User: The target is an invasion-associated locus B family protein.

Target sequence: MSHIDRYIIAFFVFLFVMSTAYADNHDNKPSWDKICETKDVNTICQISFGQNMDYGDQTVWYSRVGVVELNGEQKKLFIHAPLGVKIQSGVLYQIDDNQTNSMPYNACYNVQGCQGLLEIDDTVIQQLKDGNVIKMRFISVNGKAIDASVSLMGFTKAYNK

Starting minibinder: PLTQEERAYALAARAFKEGTDPDNDNNIDIISGYIYYLVANGIPPGKATDEDRKAFRDFLKKNAERLEKLLEGEQ

Co-folded model of the target and the binder:
């Protein structure tokens, strides 16, 4: 994939994360959702799950994991890590009991955190469809491990929308 | 140039001084600084408690003047 395609995909994923980070009236429960945007002749779809935290009366997203597809063909796994992660460490992920993998960060933003993209094939898509959980480990700037788990319930339904 | 830490906290401190209710507003700079604070200390944001949020607010209250001045030196 060209650097331009990576940049475009990262930009769209980042915009979706930014808009949900602002909202104090987003959905009561996080769920797998599909959002698509067409620009010129390209359609970029994101199928993702936002992880949230409470902040006073509101709920905000601090991380997101999912799949990005360009024109239904080029598939990438993405993980948006929170601000405060050690960039050189990347993020570890594991789908159920499959092998643990490392994903490097491709871009970091001042107030939004760091994002990794990893080219995947239909084997990984099938793992997500059949699986129960995706686990992630971030390493903080101070060397602390931060673990997160996301249920894959609802992934297949969102993916096939 | 400012470190990621200095920028996150300085922006949060500036917003804290300008806001009327930093605990319950949708100010992205305060929230991002809090997320940085939690992550840097190894606290998963999804497991953060009200005590963690109050500790961050107290940190901003004590340091707001110093932290905000970091933005003035940025080139």
């Amino acid at each position: 994939m060209s650097h331009i395609d990576r940049y475009i995909i990262a930009f769209f994923v980042f915009l979706f994360v930014m808009s949900t980070a602002y909202a104090d009236n987003h959905d009561n429960k996080p769920s797998w959702d599909k959002i698509c945007e067409t620009k010129d002749v390209n359609t970029i779809c994101q199928i993702s799950f936002g992880q949230n935290m409470d902040y006073g009366d509101q709920t905000v997203w601090y991380s997101r994991v999912g799949v990005v597809e360009l024109n239904g063909e080029q598939k990438k796994l993405f993980i948006h890590a929170p601000l405060g992660v050690k960039i050189q460490s990347g993020v570890l992920y594991q789908i159920d009991d499959n092998q643990t993998n490392s994903m490097p960060y491709n871009a970091c933003y001042n107030v939004q955190g760091c994002q990794g993209l990893l080219e995947i094939d239909d084997t990984v898509i099938q793992q997500l469809k059949d699986g129960n959980v995706i686990k992630m480990r971030f390493i903080s700037v101070n060397g602390k491990a931060i673990d997160a788990s996301v249920s894959l319930m609802g992934f297949t339904k969102a993916y096939n929308k | 140039p400012l470190t990621q830490e200095e920028r996150a906290y300085a922006l949060a401190a500036r917003a804290f001084k300008e806001g009327t209710d930093p605990d319950n507003d949708n100010n992205i700079d305060i929230i991002s600084g809090y997320i940085y604070y939690l992550v840097a200390n190894g606290i998963p944001p999804g497991k953060a408690t009200d005590e963690d949020r109050k500790a961050f607010r107290d940190f901003l209250k004590k340091n707001a003047e110093r932290l905000e001045k970091l933005l003035e030196g940025e080139q």

Expert: All structures and effects of swaps described here are computed predictions, not measurements.

User: True or false: the binder's Ser32Val/Ile35Leu/Tyr36Leu variant binds less tightly than the starting design.

Expert: True, predicted binding is far weaker. Originally, Ser32 hydrogen-bonds to the backbone of target Val111, Ile35 rests against target Met53 and Tyr62, and Tyr36 covers target Leu83 and Gly84. With these three helix 2 residues changed together, no reliable pose emerges, and no single swap can be blamed.

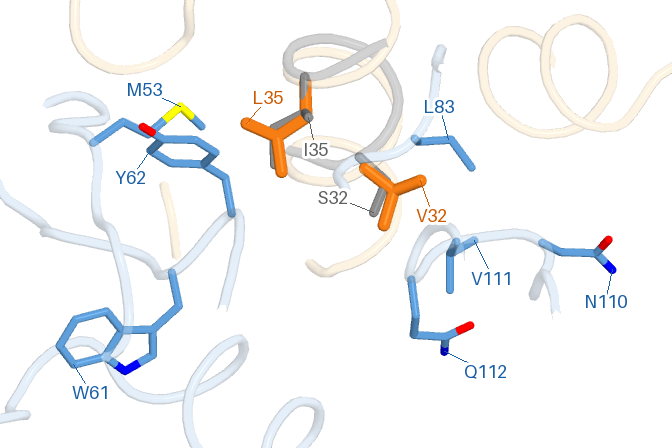
Ile35Leu and Ser32Val are overlaid on the earlier pose near target Met53, Tyr62 and Val111, with old side chains gray, new ones orange and target residues blue. Each close-up shows one of several predicted models, with close polar atoms joined by dashes; the text follows the consensus of the predictions, so the two can differ.

User: Is Ile28Val/Ile30Leu/Pro45Tyr expected to keep, gain or lose binding?

Expert: It is expected to lose heavily. In helix 2, Ile28 meets target Tyr22 and Ile30 grazes target Tyr55, while loop residue Pro45 lies against target Met53 and Tyr62. The variant cannot be placed confidently. Tyrosine may be too bulky for proline's site, though that swap is not isolated.

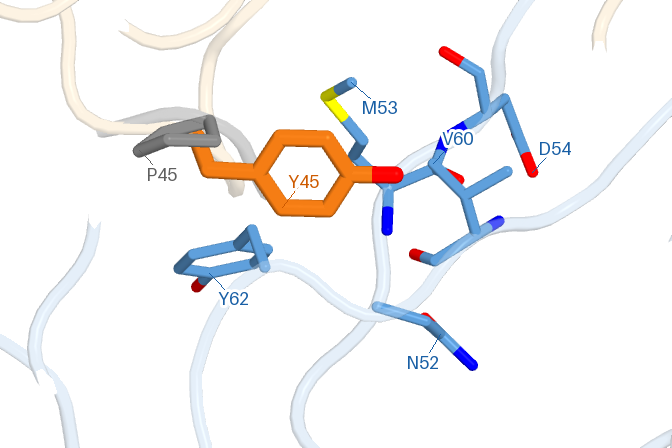
Pro45Tyr is overlaid on the earlier pose beside target Met53 and Tyr62.

User: Is Pro22Phe favourable for binding?

Expert: No, it is predicted to be very unfavourable. Pro22 makes a backbone hydrogen bond to target Tyr55, and the variant has no dependable pose. Proline's ring may hold this loop in the shape the bond requires.

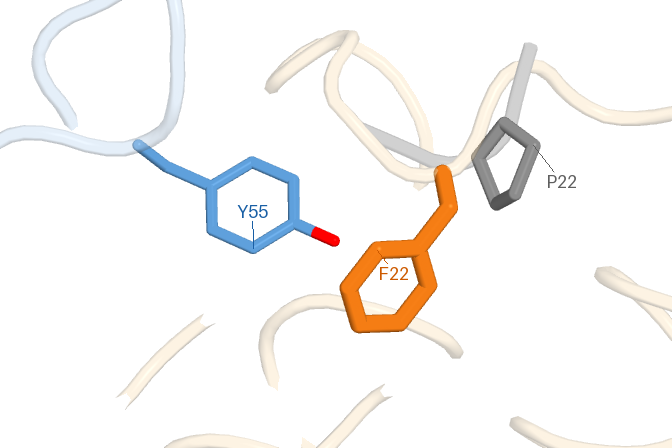
Pro22Phe is superimposed on the earlier pose near target Tyr55.

User: How would binding shift with Asp23Glu/Tyr36Ala/Pro44Leu?

Expert: It would weaken sharply, by prediction. In the loops, Asp23 brushes target Gly56 and Pro44 leans on target Ile146. Alanine removes the Tyr36 ring that covers target Leu83 and Gly84, a plausible cost, but the swaps come together and their new contacts are uncertain.

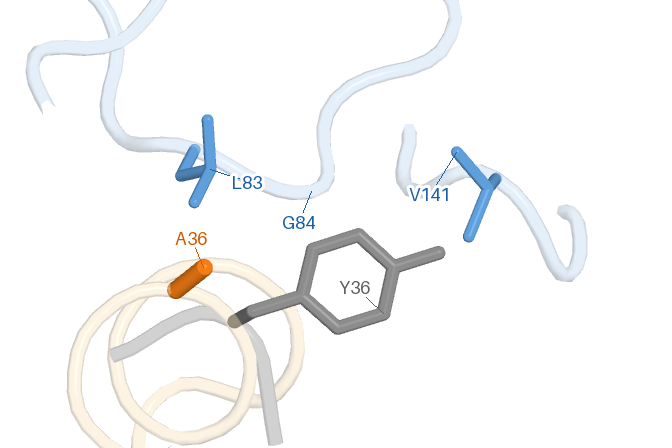
Tyr36Ala is overlaid on the earlier pose by target Leu83, Gly84 and Val141.

User: By your best estimate, does Ile35Val/Leu38Met/Ala40Leu strengthen, weaken or preserve binding?

Expert: It greatly weakens modelled binding. Along helix 2, Ile35 contacts target Met53 and Tyr62, Leu38 skims that methionine, and Ala40 makes a backbone hydrogen bond to target Asn142. No convincing pose remains. Shrinking one side chain while enlarging another may spoil a close fit.

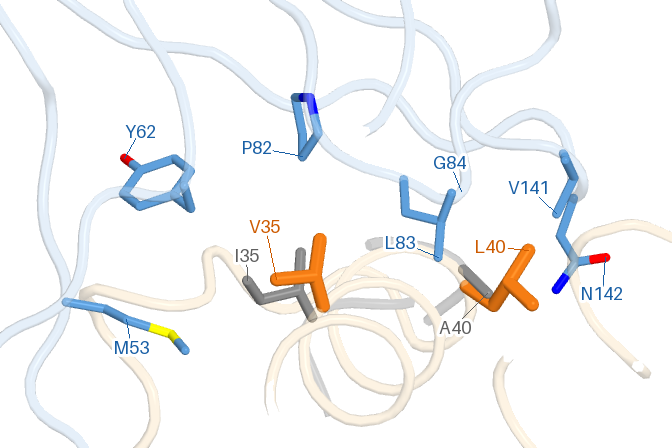
Ile35Val and Ala40Leu are placed on the earlier pose near target Met53, Tyr62 and Asn142.

User: True or false: Arg7Tyr binds less tightly than the incumbent, still the starting design.

Expert: True, it is predicted to bind less tightly. Either side chain reaches from helix 1 to target Asn110, but the variant loses the contact between binder Gln4 and target Leu83. The ring may change how this helix sits.

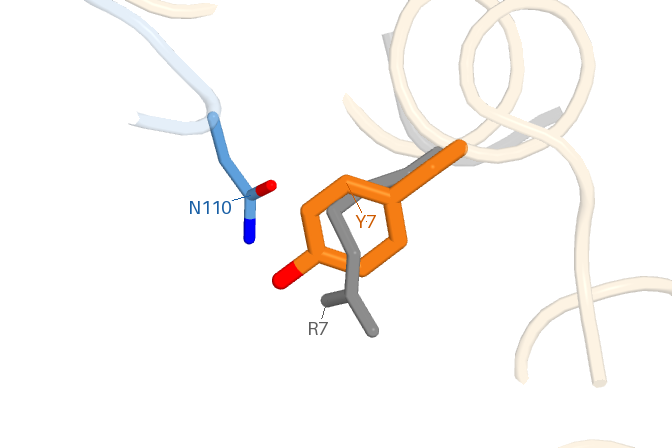
Arg7Tyr is shown beside target Asn110.

User: Should Ile31Lys/Val39Tyr/Ala40Met keep, gain or lose binding?

Expert: A large loss is expected. Ile31 sits against target Tyr55 and Val60, and Val39 nestles among target Pro82, Leu83, Gly84 and Ile146. The variant finds no clear placement. Charge in a hydrophobic patch, or crowding at binder positions 39 and 40, could be responsible.

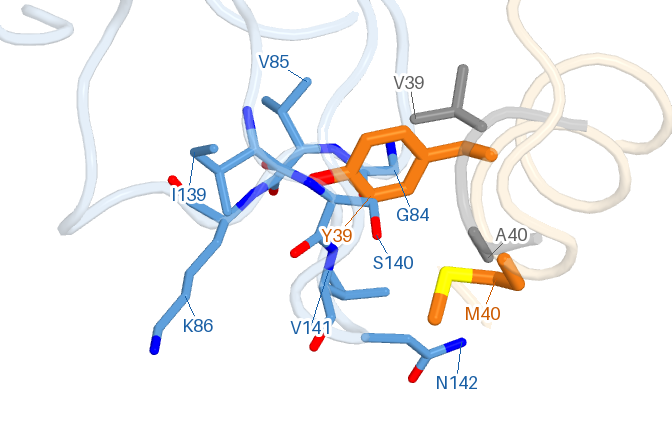
Val39Tyr and Ala40Met are overlaid on the earlier pose near target Gly84, Ser140 and Asn142.

User: Is Ile35Met a favourable swap?

Expert: No, the prediction is strongly unfavourable. Packing against target Met53 and Tyr62 gives way to an uncertain pose. Methionine is also hydrophobic, so this site seems to need isoleucine's particular branched shape.

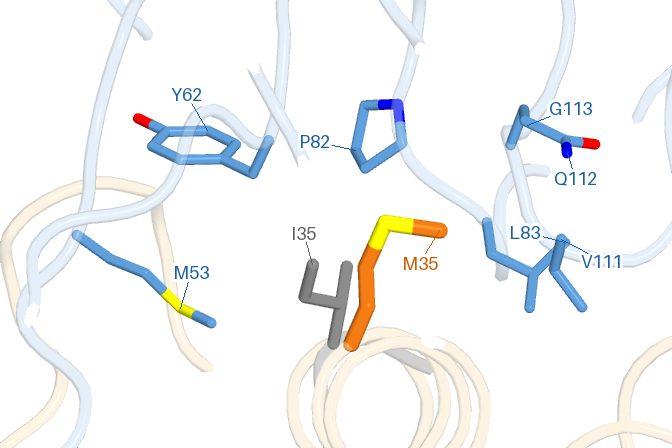
Ile35Met is superimposed on the earlier pose among target Met53, Tyr62 and Leu83.

User: How would binding shift if the binder took on Ile28Glu?

Expert: It is predicted to strengthen, making this variant the incumbent. Isoleucine touches target Tyr22, whereas glutamate has no steady partner, and binder Ser32 loses its hydrogen bond to target Val111. These losses do not explain the gain, though glutamate may suit a position open to water.

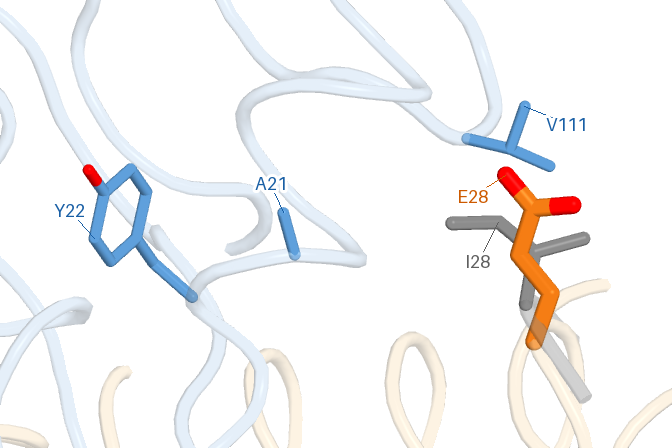
Ile28Glu is shown with target Ala21, Tyr22 and Val111.

User: Would you estimate that adding Asp21Thr strengthens, weakens or preserves binding?

Expert: It preserves it, by this prediction. Neither loop residue contacts the target consistently, and the swap is not carried forward.

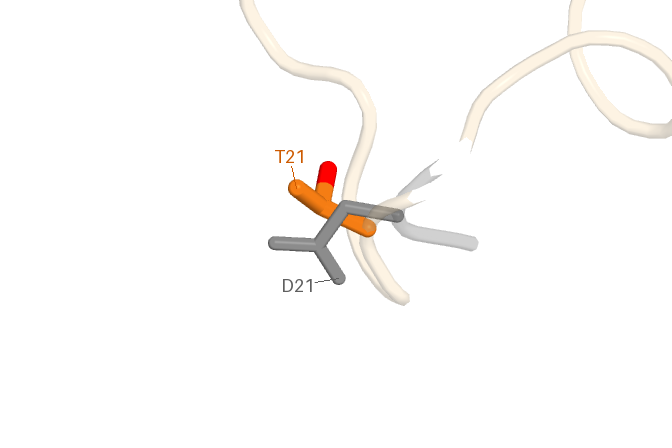
Asp21Thr is shown with no target residue close enough to draw.

User: True or false: Lys61Arg binds less tightly than the incumbent.

Expert: False, computed binding is roughly equal. Both residues are positively charged, and neither engages the target from helix 3. Binder Ile35 loses contact with target Tyr62 at no evident cost. The incumbent stays.

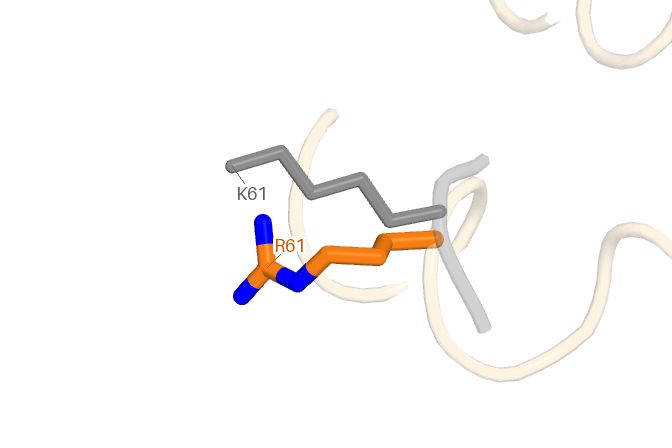
Lys61Arg appears without any nearby target residue.

User: Is Ile35Tyr likely to keep, gain or lose binding?

Expert: It is expected to lose a great deal. Isoleucine fits against target Met53 and Tyr62, while tyrosine yields no trustworthy pose. As with methionine, a mismatch in shape seems likely, here involving a broad ring and a polar hydroxyl.

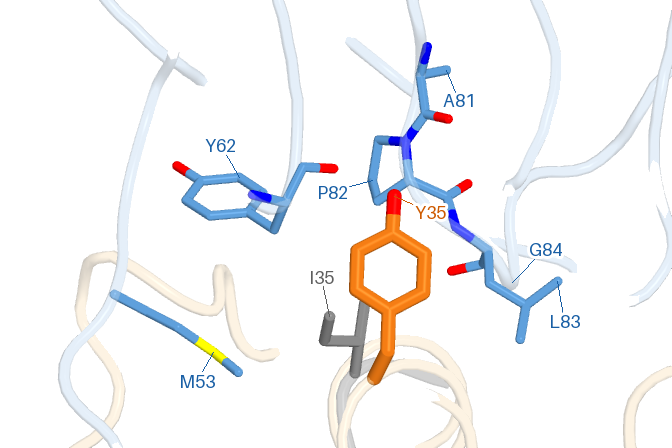
Ile35Tyr is overlaid on the earlier pose near target Met53, Tyr62 and Pro82.

User: Is Asn24Lys/Asp25Leu/Ile35Phe favourable?

Expert: No, it is modelled as highly unfavourable. Loop residues Asn24 and Asp25 lightly touch target Asp57 and Tyr55, respectively, and the variant's contacts are unresolved. Poor accommodation of phenylalanine would agree with the other Ile35 swaps, but the loop changes may contribute.

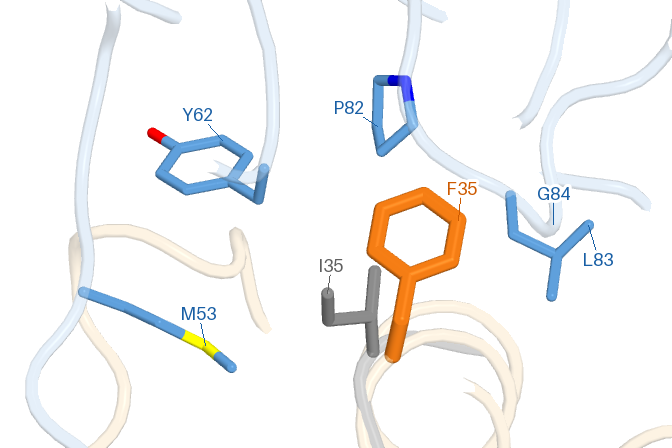
Ile35Phe is placed on the earlier pose by target Met53, Tyr62 and Leu83.

User: How would Ile31Tyr shift binding?

Expert: Predicted binding would fall steeply. Ile31 lies against target Tyr55 and Val60, and with tyrosine the binder has no reliable placement. This patch probably prefers a compact nonpolar side chain, which also fits the round containing Ile31Lys.

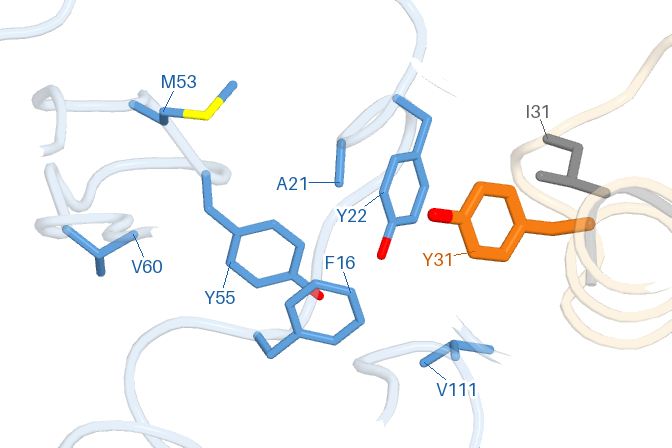
Ile31Tyr is shown with target Met53, Tyr55 and Val60.

User: What is your estimate for Asn24Asp: stronger, weaker or preserved binding?

Expert: Preserved, according to the prediction, so the incumbent stands. The glancing contact with target Asp57 disappears, perhaps through charge repulsion, but it apparently contributes little.

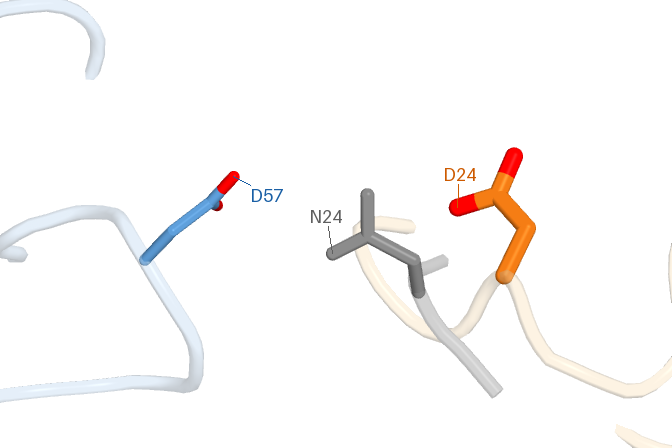
Asn24Asp is shown near target Asp57.

User: True or false: Asn41Gln binds less tightly than the incumbent.

Expert: False, modelled binding is about equal. Either amide only grazes target Lys144 from helix 2. Binder Val39 loses a contact with target Ser140 without a clear penalty, and the swap is not kept.

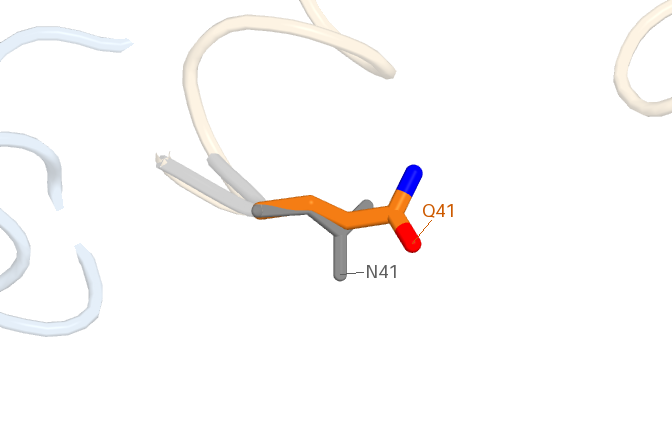
Asn41Gln appears with no target residue close enough to draw.

User: Is Pro1Ser/Gly19Leu/Asp21Thr expected to keep, gain or lose binding?

Expert: It is expected to gain, and becomes the incumbent. None of these loop positions contacts the target steadily, before or after. Elsewhere, binder Ile35 gains packing against target Leu83, and binder Tyr36 against target Val141, suggesting an indirect adjustment of helix 2. Asp21Thr alone looks neutral, but the contributions within this combination remain unresolved.

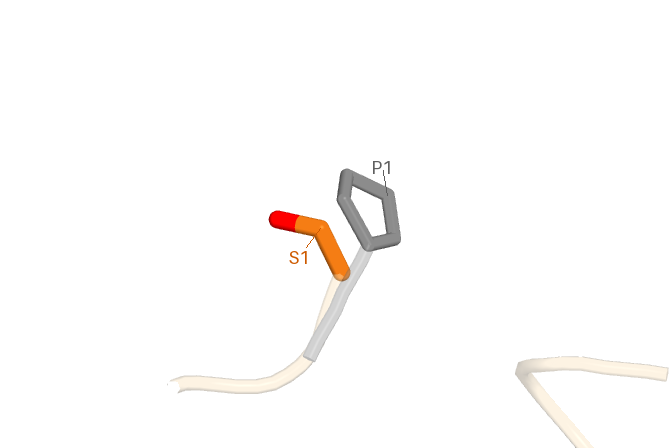
Pro1Ser is shown with the old binder laid onto the new pose and no target residue nearby.

User: Is Glu5Asp/Val39Ala/Arg57Ser favourable?

Expert: No, it is predicted to be very unfavourable. Glu5 in helix 1 brushes target Val141 and Asn142, and Arg57 in helix 3 skims target Tyr55. Val39 fits among target Pro82, Leu83, Gly84 and Ser140, so alanine may leave a gap. With three swaps and no credible pose, that remains an inference.

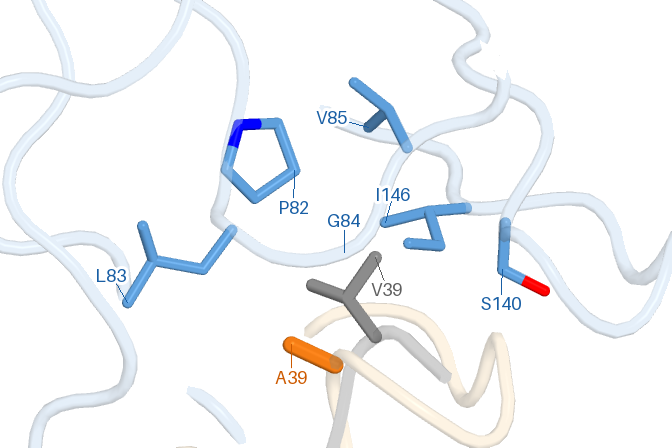
Val39Ala is shown among target Pro82, Leu83, Gly84 and Ser140.

User: Which design is best overall?

Expert: The one carrying Pro1Ser/Gly19Leu/Asp21Thr/Ile28Glu, which has a confidently modelled interface and far better predicted binding than the start.

Its sequence: SLTQEERAYALAARAFKELTTPDNDNNEDIISGYIYYLVANGIPPGKATDEDRKAFRDFLKKNAERLEKLLEGEQ

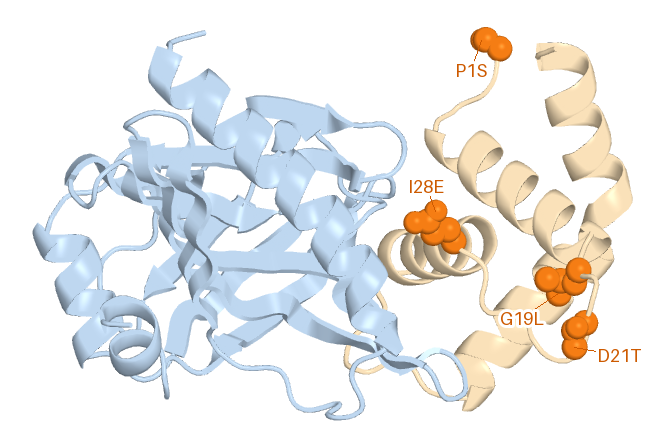
The whole complex shows the target in pale blue and the binder in pale orange, with the Pro1Ser/Gly19Leu/Asp21Thr/Ile28Glu side chains as orange spheres.

User: What does this target want from a binder?

Expert: The predictions favour a closely fitted hydrophobic face on helix 2. Branched side chains carry much of it: Ile31 against target Tyr55 and Val60, Ile35 against target Met53, Tyr62 and Leu83, and Val39 against the target's Pro82 to Gly84 loop. Aromatic rings extend it, with Tyr34 on target Met53 and Tyr55, and Tyr36 on target Leu83, Gly84 and Val141.

Around that face, the binder's small Ala40 makes a backbone hydrogen bond to target Asn142, while its Pro44, Pro45 and Arg53 add packing. Its polar loop residues Asp25 and Asn26 hydrogen-bond to target Tyr55 and Gln58, respectively.

The predictions favour making changes outside this core, namely glutamate at binder position 28 and the combination of Ser1, Leu19 and Thr21. They argue against aromatic replacements for binder Arg7, Pro22 or Ile31, and against exchanging Ile35 even for another hydrophobic residue.